Student: The target is an oligopeptidase A N-terminal domain-containing protein from Aphanomyces, possibly just one domain of it: MVNPLTRCVEDYSLPPFAQLRPDDIAPALRTAMAEFASDLVAIEDDLACPDAEISWESVMDRLEIIDDPLERLWSIVTQLMQVVNVPELRAAHADVQEEIVSLQSKRAQSLVVFQAMTTLRHSAAYESYTTEQQVYVVRVYEEESSAIKFPH

The starting nanobody, numbered sequentially along its chain, is: QVQLVESGGGSVQAGGSLRLSCAASGNTLSKYAVGWFRQAPGKEREGVAALRLSQGITYYADSVKGRFTVSLDNAKNTVYLQMNSLKPEDTALYYCAALKYVALIYLLRPGAYSYWGQGTQVTVSA

Tutor: Every structure here is computed, and every verdict on binding comes from those predictions rather than from measurement.

Student: Does p.Tyr101Arg/p.Tyr106Ile compromise predicted binding relative to the starting design?

Tutor: Yes, severely. In the starting CDR3 loop, Tyr101 rests against the target's Glu57, Ser58 and Arg62. Binder Tyr106 lies against Val9, Tyr12 and Pro69 and hydrogen-bonds to Asp68 and Arg72. With both rings gone, the model finds no reliable placement, and neither edit can be blamed alone.

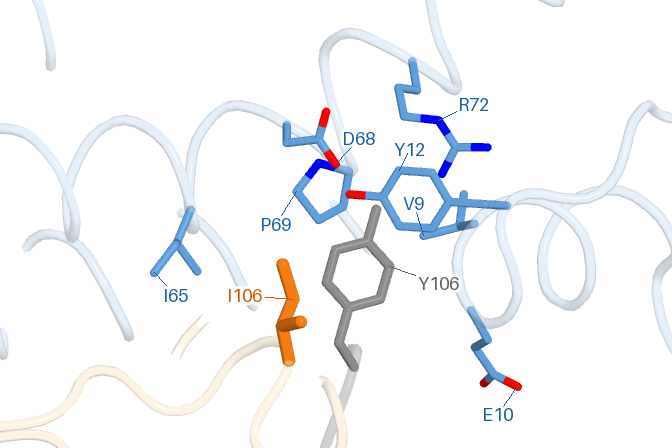
Position 106 in p.Tyr106Ile, near target Tyr12, Asp68, Pro69 and Arg72, with the old side chain gray, the new one orange and target residues blue. In every panel, a dashed line is a polar contact in that particular model; the text counts only contacts that most of the models share.

Student: Is the p.Leu104Phe/p.Arg109Leu candidate predicted to be worse at binding?

Tutor: Yes, worse. Binder Leu104 sits against the target's Glu35 and Asp39, with a backbone hydrogen bond to Asp39, while binder Arg109 touches Asp11 and Tyr12. The candidate's placement is too uncertain to show new contacts.

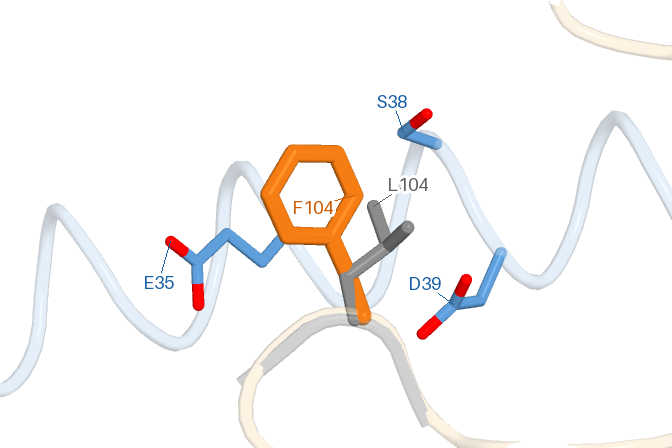
The p.Leu104Phe edit beside target Glu35, Ser38 and Asp39.

Student: In the model, does p.Leu104Phe alone tighten or loosen the complex?

Tutor: It loosens it. Phenylalanine keeps the Glu35 contact and the backbone bond but no longer packs against Asp39, and binder Tyr59 loses its hydrogen bond to target Glu35. A rigid ring seems to fit here less well than leucine.

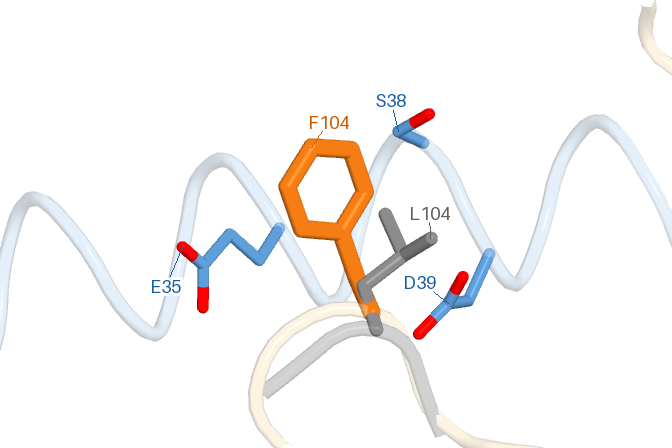
The lone p.Leu104Phe edit with target Glu35, Ser38 and Asp39.

Student: Does p.Leu53Ser/p.Ala112Gly compromise predicted binding?

Tutor: No, it's an improvement, and this becomes the working design. Neither position, in CDR2 and CDR3 respectively, touches the target consistently before or after. Elsewhere, the binder's Tyr59 bond to Glu35 goes, as does packing of Leu104 on Asp39 and Arg109 on Asp11, and Arg109 nears the target's like-charged Arg7. The contacts don't explain the gain.

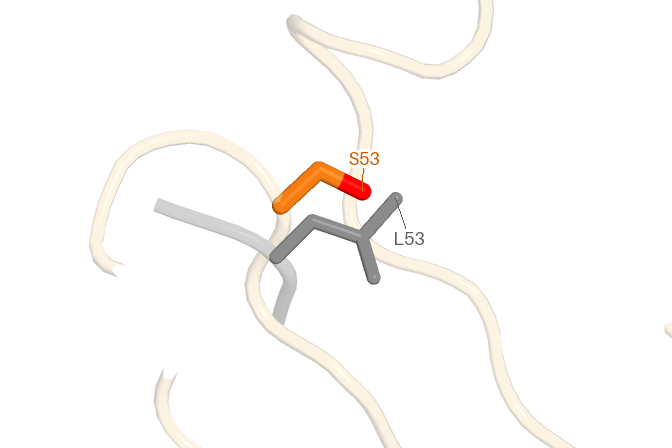
The p.Leu53Ser edit, with no target residue near enough to draw.

Student: Is p.Arg52His/p.Arg109Gln expected to bind worse than the working design?

Tutor: Yes, far worse. Arg52 in CDR2 forms a salt bridge with target Asp39, and binder Arg109 now leans on Glu10. The candidate has no dependable pose. Removing positive charge beside acidic residues may be the cause, though the edits can't be separated.

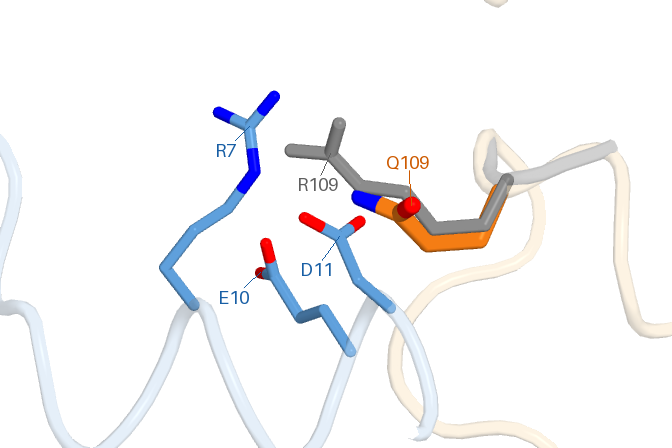
The p.Arg109Gln edit laid onto the earlier pose, near target Arg7, Glu10 and Asp11.

Student: Does p.Tyr106His tighten or loosen the modelled complex?

Tutor: It tightens it, and the edit is carried forward. In the preceding design, the tyrosine meets the target's Glu10 and Pro69 and hydrogen-bonds to Asp68. Histidine instead nestles against Glu10 and Tyr12, hydrogen-bonding to the Glu10 backbone, Tyr12 and Arg72. A compact ring that can both donate and accept hydrogen bonds probably suits this polar patch.

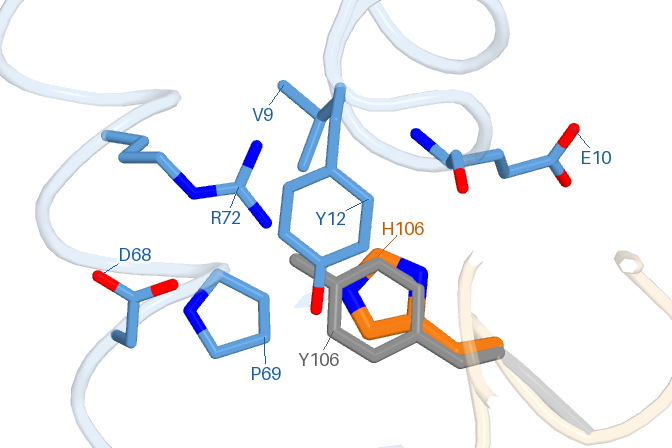
The p.Tyr106His edit among target Glu10, Tyr12, Asp68, Pro69 and Arg72.

Student: Does p.Lys100Arg compromise predicted binding?

Tutor: Yes, badly. Lys100 in CDR3 lies against target Glu57 and forms a salt bridge with it. Arginine keeps the charge, yet the candidate cannot be placed with confidence. Its broader tip may be hard to accommodate.

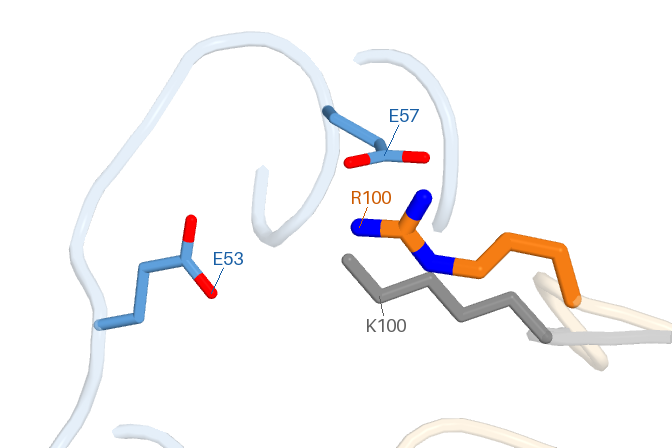
The p.Lys100Arg edit laid onto the earlier pose, near target Glu53 and Glu57.

Student: Is p.Lys31Ile/p.Arg109His worse at binding in the predictions?

Tutor: Yes, much worse. In the working design, Lys31 of CDR1 forms a salt bridge with target Glu53. Binder Arg109 forms another with Asp11 while touching Arg7 and Glu10. Neither replacement is reliably positive, so lost charge pairing may explain why no convincing pose emerges.

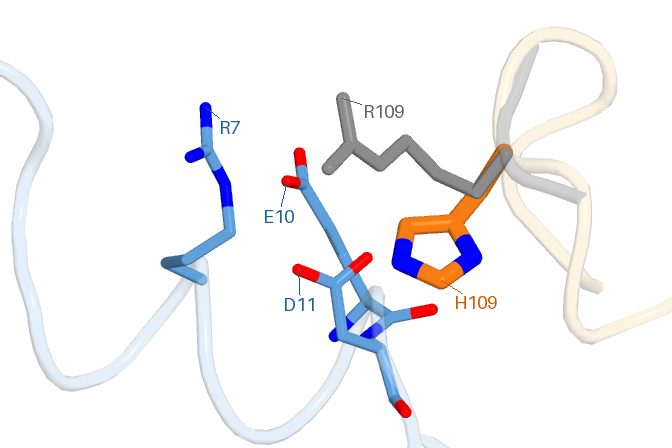
The p.Arg109His edit laid onto the earlier pose, near target Arg7, Glu10 and Asp11.

Student: Does p.Tyr101Lys tighten or loosen the computed complex?

Tutor: It loosens it greatly. The binder's tyrosine spreads across the target's Glu57, Ser58, Arg62 and Ile65, whereas the lysine candidate has no trustworthy placement. Together with the earlier candidate carrying arginine here, this suggests a ring serves better than a flexible, charged chain.

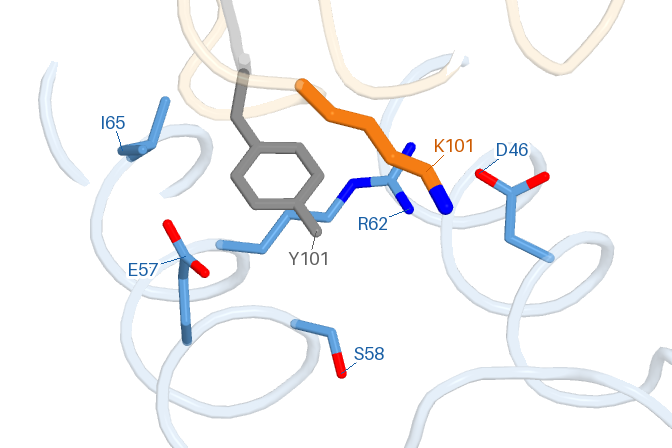
The p.Tyr101Lys edit laid onto the earlier pose, near target Glu57, Ser58, Arg62 and Ile65.

Student: Does p.Gln55Gly/p.Lys100Arg compromise predicted binding?

Tutor: Yes, heavily. Glycine removes the CDR2 side chain that touches target Ala42, and arginine again replaces the lysine paired with Glu57. The pose is unresolved. Since p.Lys100Arg alone is already very costly, this says little about position 55.

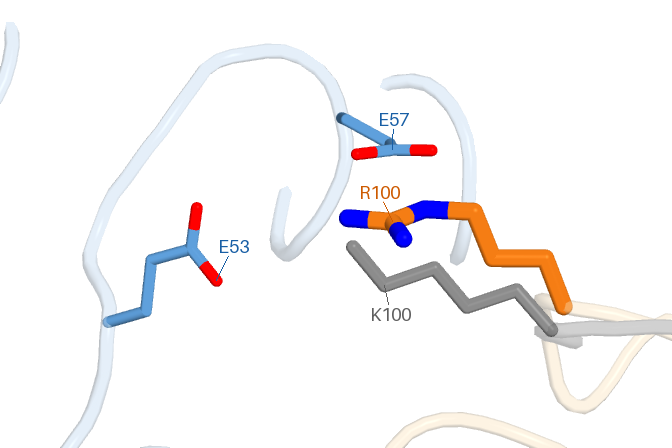
The p.Lys100Arg edit from this pair, laid onto the earlier pose by target Glu53 and Glu57.

Student: Is the p.His106Trp candidate predicted to bind worse?

Tutor: Yes, far worse. Tryptophan lies against the target's Val9, Glu10 and Tyr12 but loses histidine's hydrogen bonds to Glu10, Tyr12 and Arg72. Extra ring surface apparently can't replace those polar contacts.

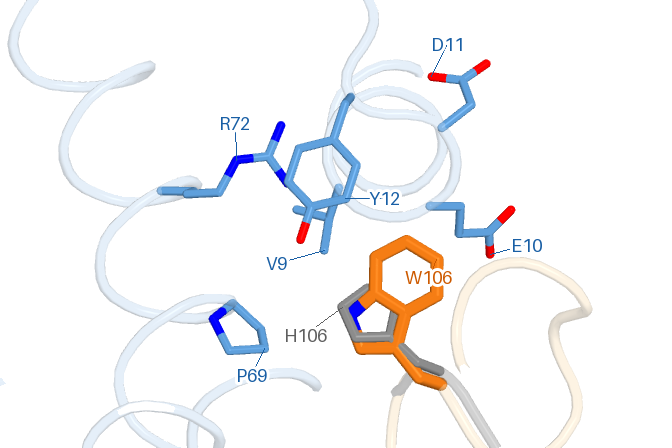
The p.His106Trp edit near target Val9, Glu10, Tyr12 and Arg72.

Student: In the model, does p.Tyr101Phe/p.Ile105Arg tighten or loosen the complex?

Tutor: It tightens it, giving a new working design with a shifted pose. The binder's ring at 101 leaves Glu57, Ser58 and Ile65 for the target's Asp39, Ala42, Ile43 and Ile66, keeping Arg62. That more hydrophobic site plausibly suits a ring without a hydroxyl.

At binder position 105, isoleucine touches Val9, Glu10 and Pro69; arginine keeps Pro69 and hydrogen-bonds to Tyr12 and the Ile65 backbone. Binder Arg52 gains a hydrogen bond to Ser38 and packing against Asp39 and Ala42, while His106 lets go of Glu10 and Tyr12. The credit belongs to the pair.

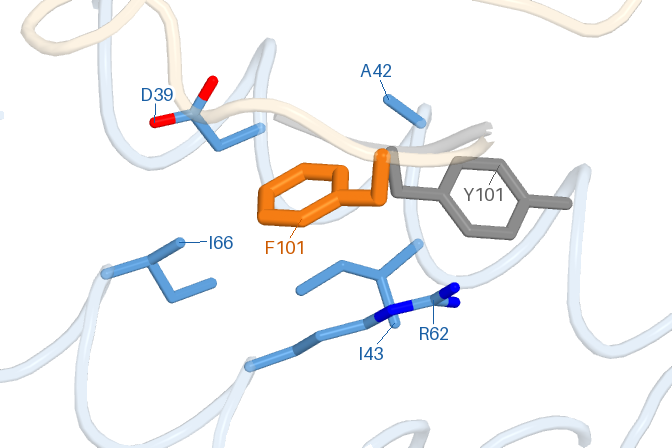
The p.Tyr101Phe edit, with the old binder laid onto the new pose, among target Asp39, Ala42, Ile43, Arg62 and Ile66.

Student: Does the reversal p.Arg105Ile compromise predicted binding?

Tutor: Yes, sharply. Isoleucine touches only target Val9, giving up Pro69 and the hydrogen bonds to Tyr12 and Ile65. The pose moves, and binder Arg52 loses its newly gained contacts. So Phe101 is not enough by itself, and Arg105 appears to hold this arrangement in place.

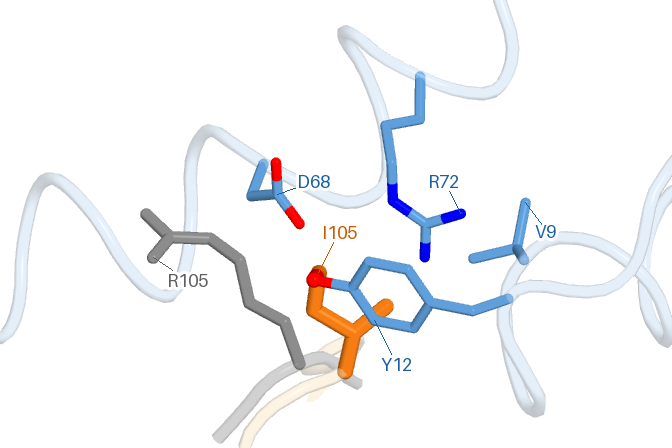
The p.Arg105Ile edit, with the old binder laid onto the new pose, near target Val9, Tyr12, Asp68 and Arg72.

Student: Is p.Phe101Tyr/p.His106Phe expected to be worse at binding?

Tutor: Yes, by a wide margin. The pose shifts, and Tyr101 returns from the hydrophobic site to the target's Glu57, Ser58 and Arg62. Binder position 106 goes from grazing Ile65 to lying against Glu10 and Tyr12.

The binder's Arg105 gains a salt bridge with Glu10 and its Gln55 touches Ala42. However, Arg52 stops packing against Asp39 and Ala42, and Gln55 loses its bond to the Ser38 backbone. The restored hydroxyl may disfavor the hydrophobic site, but two things change at once.

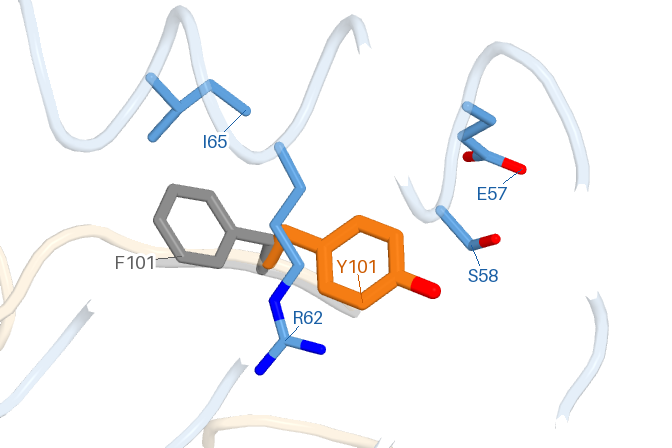
The p.Phe101Tyr edit, with the old binder laid onto the new pose, near target Glu57, Ser58, Arg62 and Ile65.

Student: Does p.Arg52His/p.Gln55Asn tighten or loosen the modelled complex?

Tutor: It loosens it drastically, leaving no credible pose. In the working design, both CDR2 residues hydrogen-bond to the side chain and backbone of target Ser38. Arg52 also lies along Asp39 and Ala42 and forms its salt bridge with Asp39. The shorter replacements may not reach, and histidine is mostly uncharged.

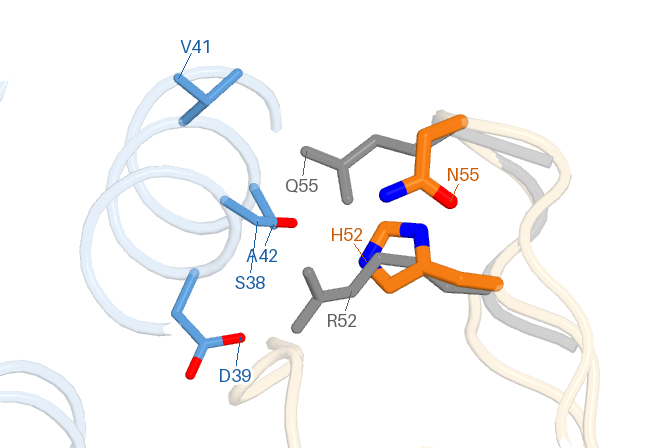
The p.Arg52His/p.Gln55Asn edits laid onto the earlier pose, near target Ser38, Asp39, Val41 and Ala42.

Student: Does p.His106Phe alone compromise predicted binding?

Tutor: Yes, it does. Phenylalanine packs against target Ile65, which histidine only brushes, but the binder's neighboring Arg105 loses its hydrogen bond to Tyr12. A larger ring may disturb the loop. The loss is smaller than when p.Phe101Tyr accompanies it, suggesting that tyrosine carries its own cost.

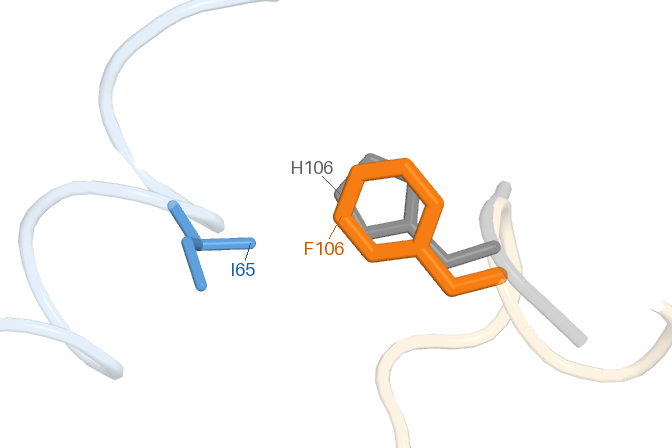
The p.His106Phe edit beside target Ile65.

Student: Is the p.Lys100Asn candidate predicted to bind worse?

Tutor: No, they're comparable, and the working design keeps lysine. In this pose, lysine only skims the target's Asp46 and Arg62. Asparagine hydrogen-bonds to both and rests against Asp46, but binder Arg105 loses its bond to Tyr12, so gain and loss may cancel.

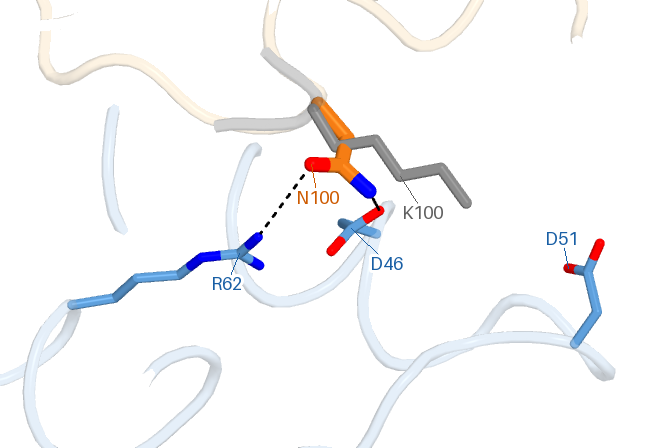
The p.Lys100Asn edit near target Asp46, Asp51 and Arg62.

Student: Which design is best overall?

Tutor: The one carrying p.Leu53Ser/p.Tyr101Phe/p.Ile105Arg/p.Tyr106His/p.Ala112Gly. It is predicted to bind far better than the start, with a confidently modelled interface. Its sequence is: QVQLVESGGGSVQAGGSLRLSCAASGNTLSKYAVGWFRQAPGKEREGVAALRSSQGITYYADSVKGRFTVSLDNAKNTVYLQMNSLKPEDTALYYCAALKFVALRHLLRPGGYSYWGQGTQVTVSA

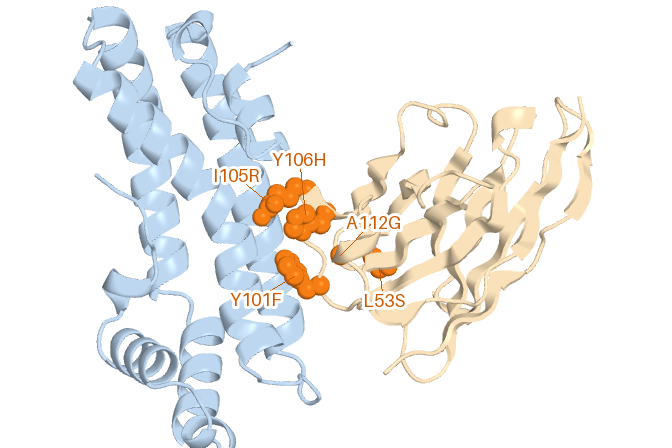
The whole final complex, with the target pale blue, the binder pale orange and side chains that differ from the start as orange spheres.

Student: What does this target want from a binder?

Tutor: The predictions favor long polar side chains in CDR2: Arg52 to pair with target Asp39, and both Arg52 and Gln55 to hydrogen-bond with Ser38. In CDR3, they favor Phe101 against the target's Ala42, Ile43 and Ile66, together with Arg105 reaching Tyr12 and the Ile65 backbone. Leucine suits binder position 104, beside target Glu35 and Asp39. Histidine is preferred at 106, although it makes little direct contact in the final pose, and 100 accepts lysine or asparagine.

They disfavor larger rings at 106, phenylalanine at 104, lysine at 101 and a return to isoleucine at 105. Arginine at 100 fares badly too, though it is tested only before the pose shifts. Replacing Arg52 or Arg109 also looks risky, with the caveat that those edits always come paired with others.